# Side-chain substitutions in a minibinder against a nucleotidyltransferase domain

The target was a nucleotidyltransferase domain-containing protein from Thermodesulfobacteriota: MGLPEDLRRQLEAYFAEKEGVRRVILFGSRATSQATCRSDVDLLIVIDEKLPYLERLEKFCDLLLKFPTFEWDLLVWTEEELSKGKDRPFMREILKEGQVIYEREEKS

The starting design was an 87-residue minibinder: PPMLTFEEVKDAFDELMKRVKELIDIIENGELSEKKELKIKKAAKLILKLMRMIVKEIERFFPEEGESEEVVKMFENEIKQAKKALQ

Computed backbone of the complex, before any changes:
Amino acid sequence: MGLPEDLRRQLEAYFAEKEGVRRVILFGSRATSQATCRSDVDLLIVIDEKLPYLERLEKFCDLLLKFPTFEWDLLVWTEEELSKGKDRPFMREILKEGQVIYEREEKS
Amino acid sequence: PPMLTFEEVKDAFDELMKRVKELIDIIENGELSEKKELKIKKAAKLILKLMRMIVKEIERFFPEEGESEEVVKMFENEIKQAKKALQ
């Protein structure tokens, strides 16, 4: 597994407390077993809410403060954007090789 | 709105760079306690990390834009110089 178990658990709690997070997908070398201890933690964060690009980064920047010993790489896309962009080469790689590390419980 | 554009992502970088330059200016030209200087440096370093993410997004999703490679190089240089100023 590309994440320390303690970090994985803490991320689940972190994202559960964030409003509007649908699911989070780990990608990159940590998802493909090619990681070193210095590899970035690459996350695709899928959100419900349409926000301006900079506000998306600001919404999750406290992650960097909470876990400062890791290098983070955050992509923050809406569900709609993901649906429209899922055939783009880089996004296809994420969806093919990525690991879902958090998913919100479905509600009706 | 539809998908993010190259222009929107570039504008976000430029906005964050303005904020970093303002913080560096305060550090270089202000009479600050060590404690306050450290707080400002930490804020600037956080912003630089966000700017690095923006550069990566340009590389991953906008490589076909005509200015993309030049913009990435320029932005990486700006990050590097700002990091140096915060040492």

The binder's N-terminal loop and first helix lay against target Tyr53 and Leu54. Its second helix ran from target Leu64 and Leu65, across strands bearing Asp73 and Leu75, to a largely hydrophobic patch formed by Trp77, Arg88, Phe90 and Met91.

All structures and outcomes were computational predictions, with nothing measured in a laboratory. Each mutant was compared with the parent sequence, meaning the best design up to that point. Substitutions always refer to the binder.

## The two binding helices and the N-terminal loop

The mutant L16F, L50W, K56Y came out far behind in the prediction. Binder Leu16 and Leu50 had rested on target Leu54 and Cys61, while Lys56 had formed salt bridges with target Asp40 and Asp73. The mutant could not be placed reliably on the target. Crowding by the three aromatic rings and loss of the positive charge were both plausible causes.

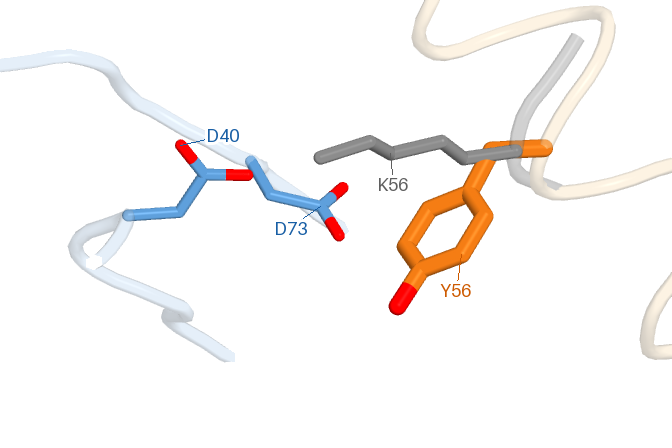
The K56Y substitution is shown beside target Asp40 and Asp73, with the old side chain in gray, the new one in orange and target residues in blue. Throughout, dashed lines are the polar contacts of just the one model drawn; the discussion ignores those that don't recur across predictions.

Predicted affinity increased with P1S, V9L and S68A. Binder Leu9 lay against target Tyr53 as valine had, and its longer side chain may have fitted the ring better. Ser1 gave up proline's contact with target Lys50, position 68 stayed off the interface, and binder Glu57 stopped packing on Tyr53. The contacts did not clearly explain the gain. All three substitutions entered the parent sequence.

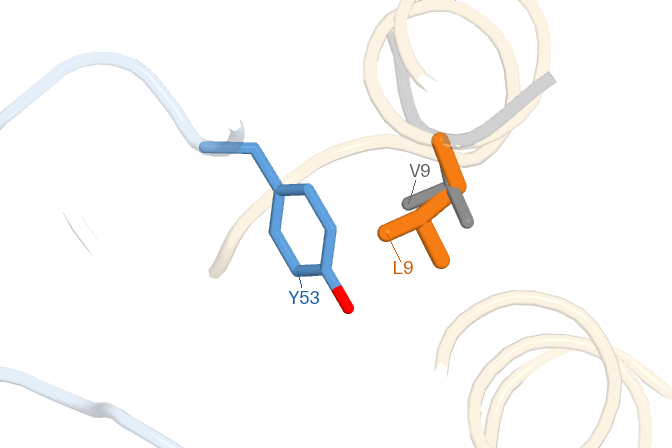
V9L is shown next to target Tyr53.

Combining P2E, L50I and K56R left the prediction essentially unchanged, and the parent sequence was kept. Binder Glu2 only grazed the target, where proline had leaned on target Lys84. Ile50 still reached target Leu57 but no longer Cys61. Arg56 paired with both target Asp40 and Asp73, whereas lysine in this parent had engaged only Asp40. Preserving hydrophobicity at position 50 and charge at 56 appeared to be acceptable.

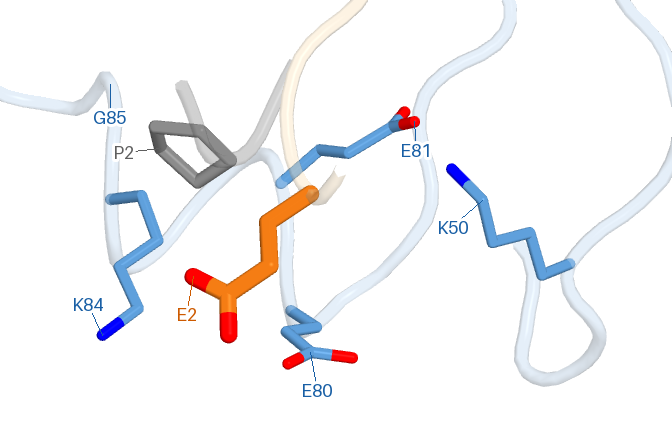
P2E is shown with target Lys50, Glu80, Glu81, Lys84 and Gly85.

A mutant carrying M3L and L50N was much less likely to bind, by the model, and yielded no dependable complex. Binder Met3 had touched target Trp77, Glu81 and Arg88, and Leu50 had covered target Leu57 and Cys61. Burying a polar amide against that nonpolar surface would be costly, which made L50N a reasonable suspect, although M3L may also have contributed.

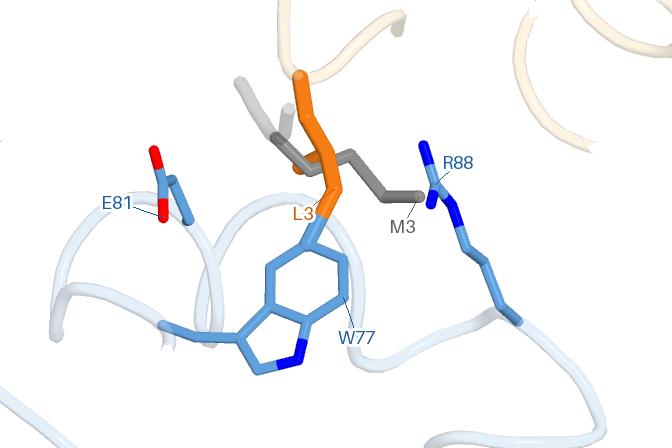
M3L is shown with target Trp77, Glu81 and Arg88.

Together, P2A, K49Q and R60K were computed to be unfavorable. Binder Gln49 remained against target Leu64 but, being neutral, lost lysine's salt bridge with target Glu71. Lys60 reproduced arginine's contacts with target Asp73 and Phe90, and Ala2 touched target Glu80 and Lys84. Binder Met53 also slipped away from Asp73. No single change could be assigned the loss.

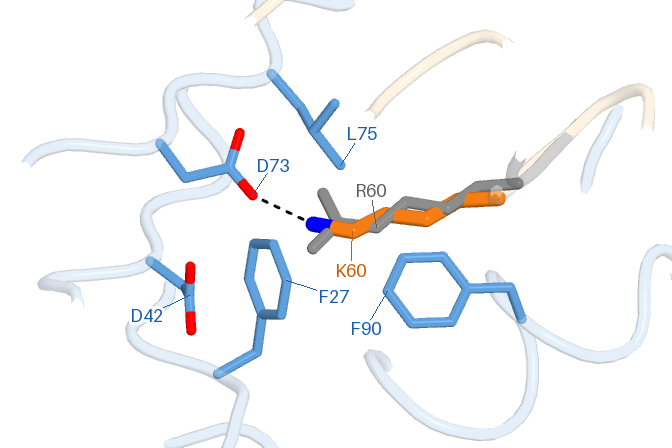
R60K is shown among target Phe27, Asp42, Asp73, Leu75 and Phe90.

## Around target Tyr53 and Leu54

With L4Y, A12F and I54Y, predicted affinity decreased sharply. Binder Leu4, Ala12 and Ile54 had all surrounded target Tyr53, and they also reached target Arg56, Leu54 and Leu57, respectively. No trustworthy binding arrangement emerged for the mutant. Three added rings probably overfilled the space around the target's own tyrosine.

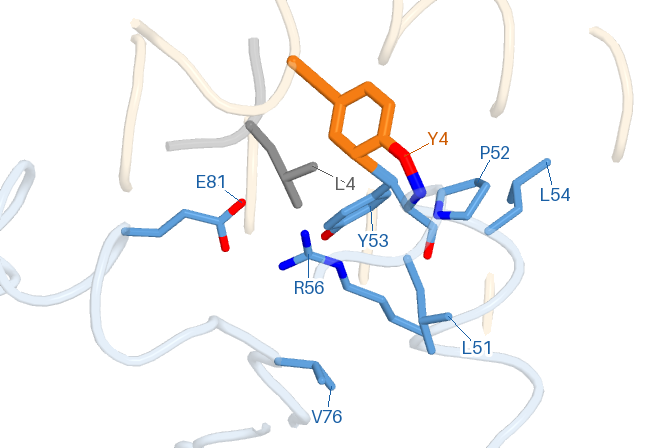
L4Y is shown near target Tyr53, Leu54, Arg56 and Glu81.

The double substitution E15D, L16A came out ahead in the prediction. Both binder positions had rested on target Leu54, and Ala16 still did, while the shorter Asp15 hardly reached it. Elsewhere, binder Leu4 gained contacts with target Trp77 and Glu81, and binder Glu8 formed a salt bridge with target Lys50. Smaller side chains may have let the first helix settle more favorably. The bridge from binder Lys49 to target Glu71 disappeared, so it was evidently dispensable here. Both substitutions were carried into the parent sequence.

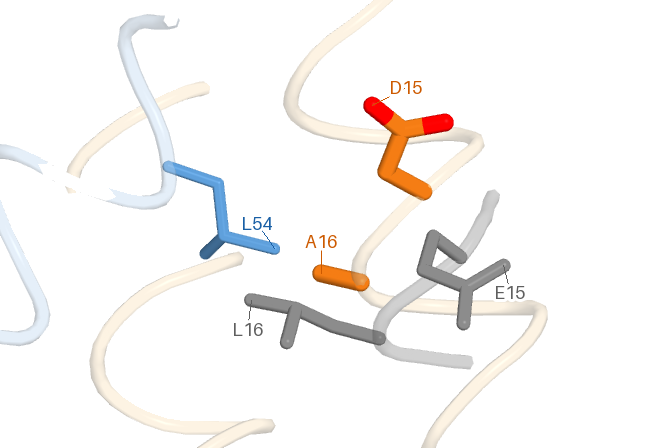
L16A and E15D are shown beside target Leu54.

The set R19N, L50A, E57F lowered predicted affinity. Binder Asn19 lost arginine's salt bridge with target Glu58, and Ala50 kept target Leu57 but fell short of Glu58 and Cys61. Phe57 packed among target Tyr53, Leu75 and Trp77, yet could not make glutamate's hydrogen bonds to the tyrosine hydroxyl and tryptophan NH. Leaving those polar groups without a partner may have added to the cost of thinner packing.

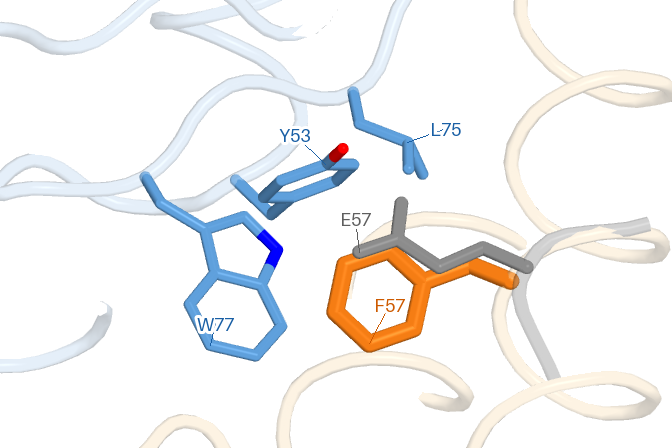
E57F is shown with target Tyr53, Leu75 and Trp77.

R19I with E76K made no appreciable difference to the prediction and was not adopted. Binder Ile19 merely brushed target Leu54 and Glu58, and position 76, on the third helix, stayed clear of the target. The Arg19 salt bridge therefore seemed to contribute little, which shifted suspicion in the preceding mutant toward L50A and E57F.

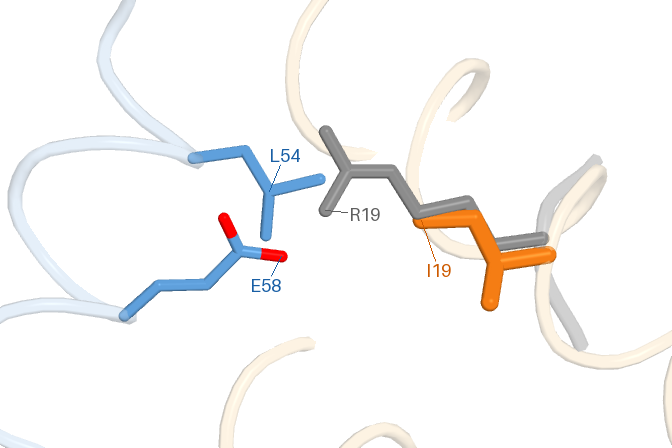
R19I is shown with target Leu54 and Glu58.

## The target's strands and the Phe90 patch

The mutant bearing M53Q and F61M fell behind the parent sequence in the prediction. Binder Met53 had spanned target Leu64, Trp72, Asp73 and Leu74. Glutamine hydrogen-bonded to the backbone of Trp72 and Leu74 but gave up most of that packing. Binder Met61 held on to target Trp77, Phe90 and the backbone hydrogen bond to Arg88, while losing Leu75 and Met91. The new hydrogen bonds apparently did not repay the lost hydrophobic contact.

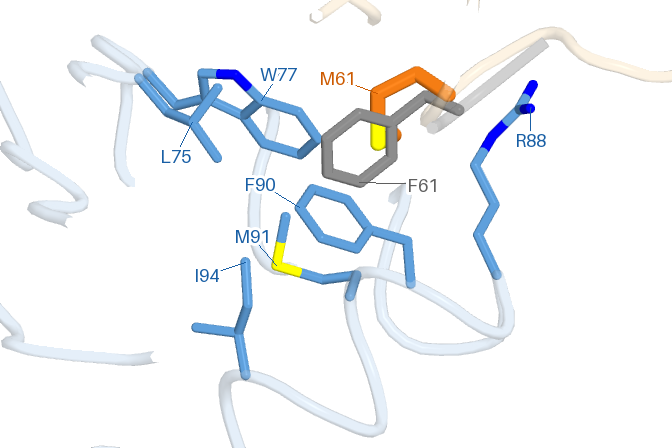
F61M is shown with target Leu75, Trp77, Arg88, Phe90, Met91 and Ile94.

I40T, M53I and F61Q gave a mutant that was less likely to bind, by the model. Binder position 40 lay off the interface before and after. The shorter, branched Ile53 touched only target Leu57 and Leu74. Gln61 hydrogen-bonded to target Arg88 and still met Trp77 and Phe90, but left Leu75 and Met91. Binder Arg60 gained a salt bridge with target Asp42, which apparently could not offset the reduced nonpolar coverage.

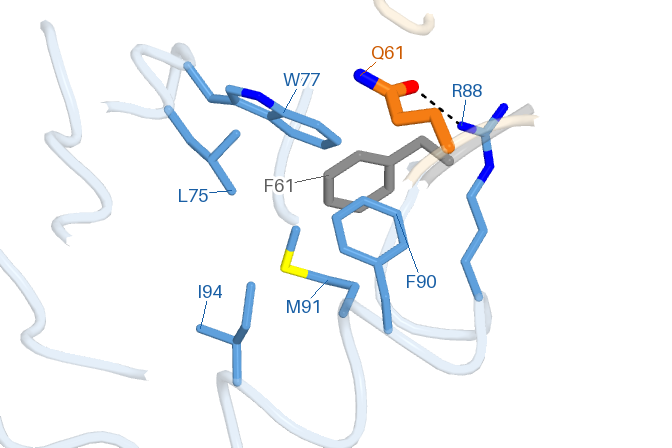
F61Q is shown with target Leu75, Trp77, Arg88, Phe90, Met91 and Ile94.

## The edge at target Lys50 and Glu81

The combination P2A, A12V, R19Y was computed to be strongly unfavorable. Binder Ala2 lost proline's hold on target Glu80 and Lys84, Val12 kept target Leu54 but not Tyr53, and Tyr19 made no lasting contact. The contacts from binder Leu4 to target Glu81 and from binder Glu8 to target Lys50 also vanished. Since the Arg19 salt bridge had seemed expendable, one possibility was that the branched valine pushed the first helix out of position.

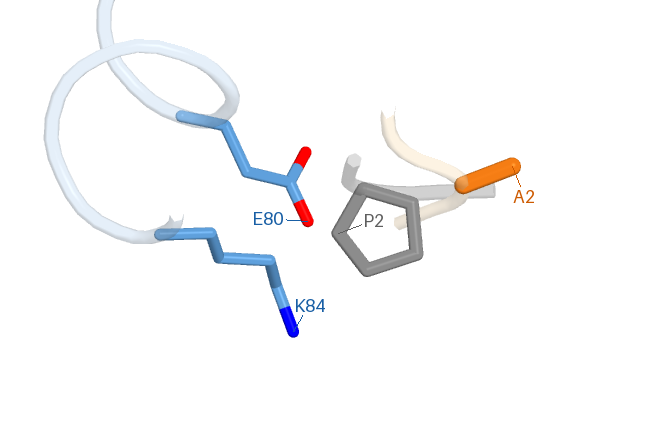
P2A is shown beside target Glu80 and Lys84.

A large decrease in predicted affinity accompanied P2S, L9V and A16Q. Binder Ser2 made hydrogen bonds to target Lys50 and Lys84, while Val9 and Gln16 still touched target Tyr53 and Leu54, respectively. However, binder Leu4 left target Trp77 and Glu81, and the bridge from binder Glu8 to target Lys50 broke. These were the contacts gained with E15D and L16A, suggesting that renewed bulk at position 16 had undone that fit. The return to valine at position 9 may also have mattered.

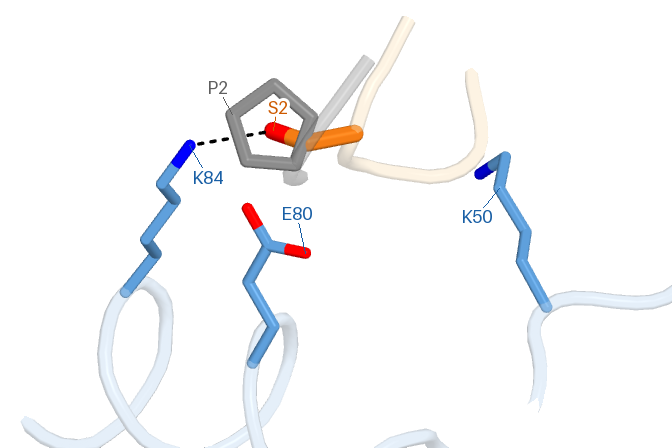
P2S is shown with target Lys50, Glu80 and Lys84.

## Target Arg88 and Phe90

The substitutions L9Q, F61E and F62M made binding less likely, by the model. Binder Gln9 no longer engaged target Tyr53, and Met62 lost phenylalanine's contact with target Arg88. Glu61 formed a salt bridge with Arg88 but abandoned the whole hydrophobic patch. An ion pair was probably a poor exchange for so much packing.

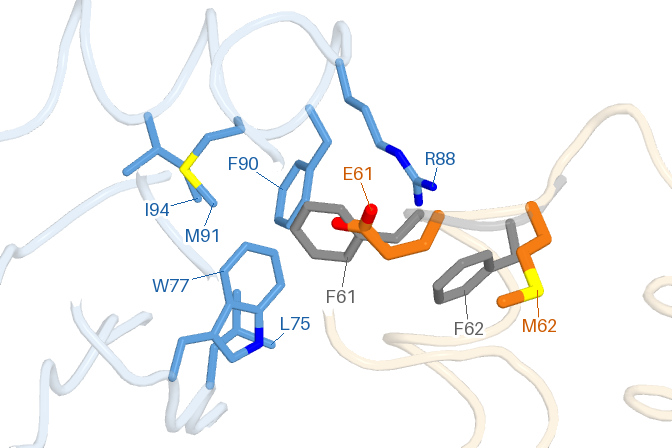
F61E and F62M are shown near target Leu75, Trp77, Arg88, Phe90 and Met91.

P2N paired with F61M came out level in the prediction, so the parent sequence stood. Binder Asn2 retained the contacts with target Glu80 and Lys84 and added a hydrogen bond to Glu80. Met61 covered target Trp77, Arg88, Phe90 and Met91 and kept the backbone hydrogen bond, missing only Leu75. Binder Glu64 also paired with Arg88. Unless these additions masked a cost, methionine could replace the ring, pointing to M53Q as the likelier liability in the earlier M53Q, F61M mutant.

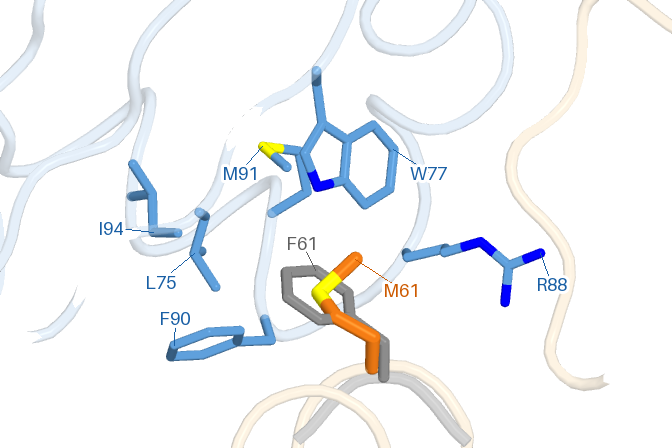
F61M is shown among target Leu75, Trp77, Arg88, Phe90, Met91 and Ile94.

Predicted affinity decreased for F61Y with F62L. Binder Tyr61 made only a glancing contact with target Arg88, losing both the patch and the backbone hydrogen bond, and Leu62 no longer reached Arg88. The added hydroxyl may have found neither room nor a partner where phenylalanine had sat, although the effect of F62L could not be separated.

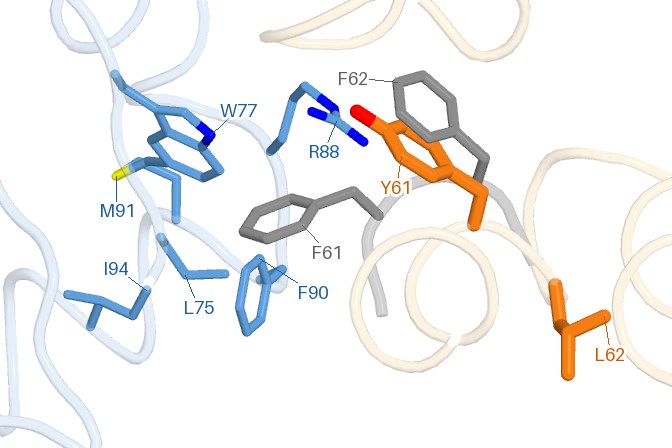
F61Y and F62L are shown near target Leu75, Trp77, Arg88, Phe90 and Met91.

R19K and R60Y were computed to be about neutral and were not retained. Binder Lys19 preserved arginine's contacts with target Leu54 and Glu58. Tyr60 replaced the salt bridge to target Asp73 with a hydrogen bond and lay against target Leu75 as well as Phe90. Its ring and hydroxyl seemed to suit this boundary between nonpolar and acidic surface.

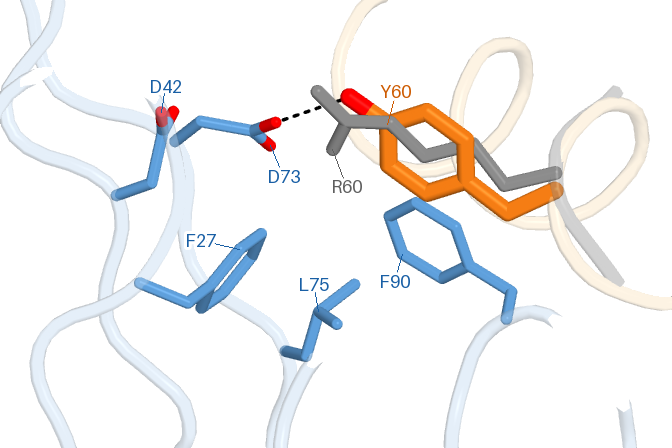
R60Y is shown with target Phe27, Asp42, Asp73, Leu75 and Phe90.

## What the target wants from a binder

The best design carried P1S, V9L, E15D, L16A and S68A. It came out far ahead of the starting design in the prediction, with a confidently modelled interface.

Its sequence was: SPMLTFEELKDAFDDAMKRVKELIDIIENGELSEKKELKIKKAAKLILKLMRMIVKEIERFFPEEGEAEEVVKMFENEIKQAKKALQ

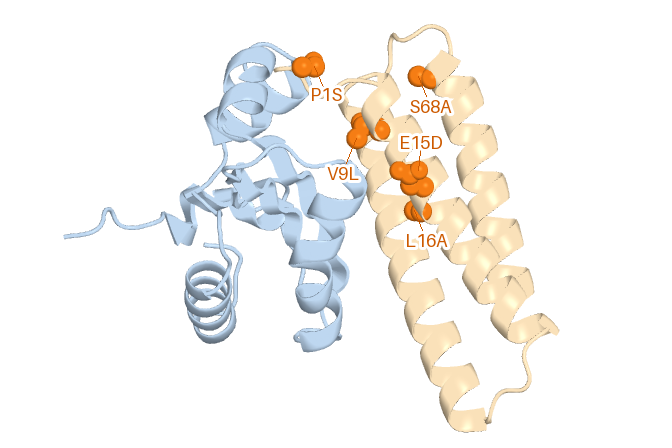
The final complex is shown with the target in pale blue, the binder in pale orange and the side chains that differ from the start as orange spheres.

Because substitutions were always made in groups, preferences at single positions remained inferences. On the binder's second helix, the predictions favored leucine or isoleucine at position 50 against target Leu57, and methionine at 53 across target Leu64, Trp72 and Leu74. Position 61 was best served by phenylalanine or methionine on the Phe90 patch, with Phe62 alongside target Arg88. The favored polar partners were lysine or arginine at 56 for target Asp40 and Asp73, glutamate at 57 for target Tyr53 and Trp77, and arginine or tyrosine at 60. Binder positions 2 and 19 appeared more permissive.

Around target Tyr53 and Leu54, the predictions favored leucine at binder positions 4 and 9, isoleucine at 54, and small alanines at 12 and 16. They argued against crowding this region with larger side chains, and against trading hydrophobic packing at 50, 53 or 61 for polar groups, even ones that formed new hydrogen bonds or salt bridges.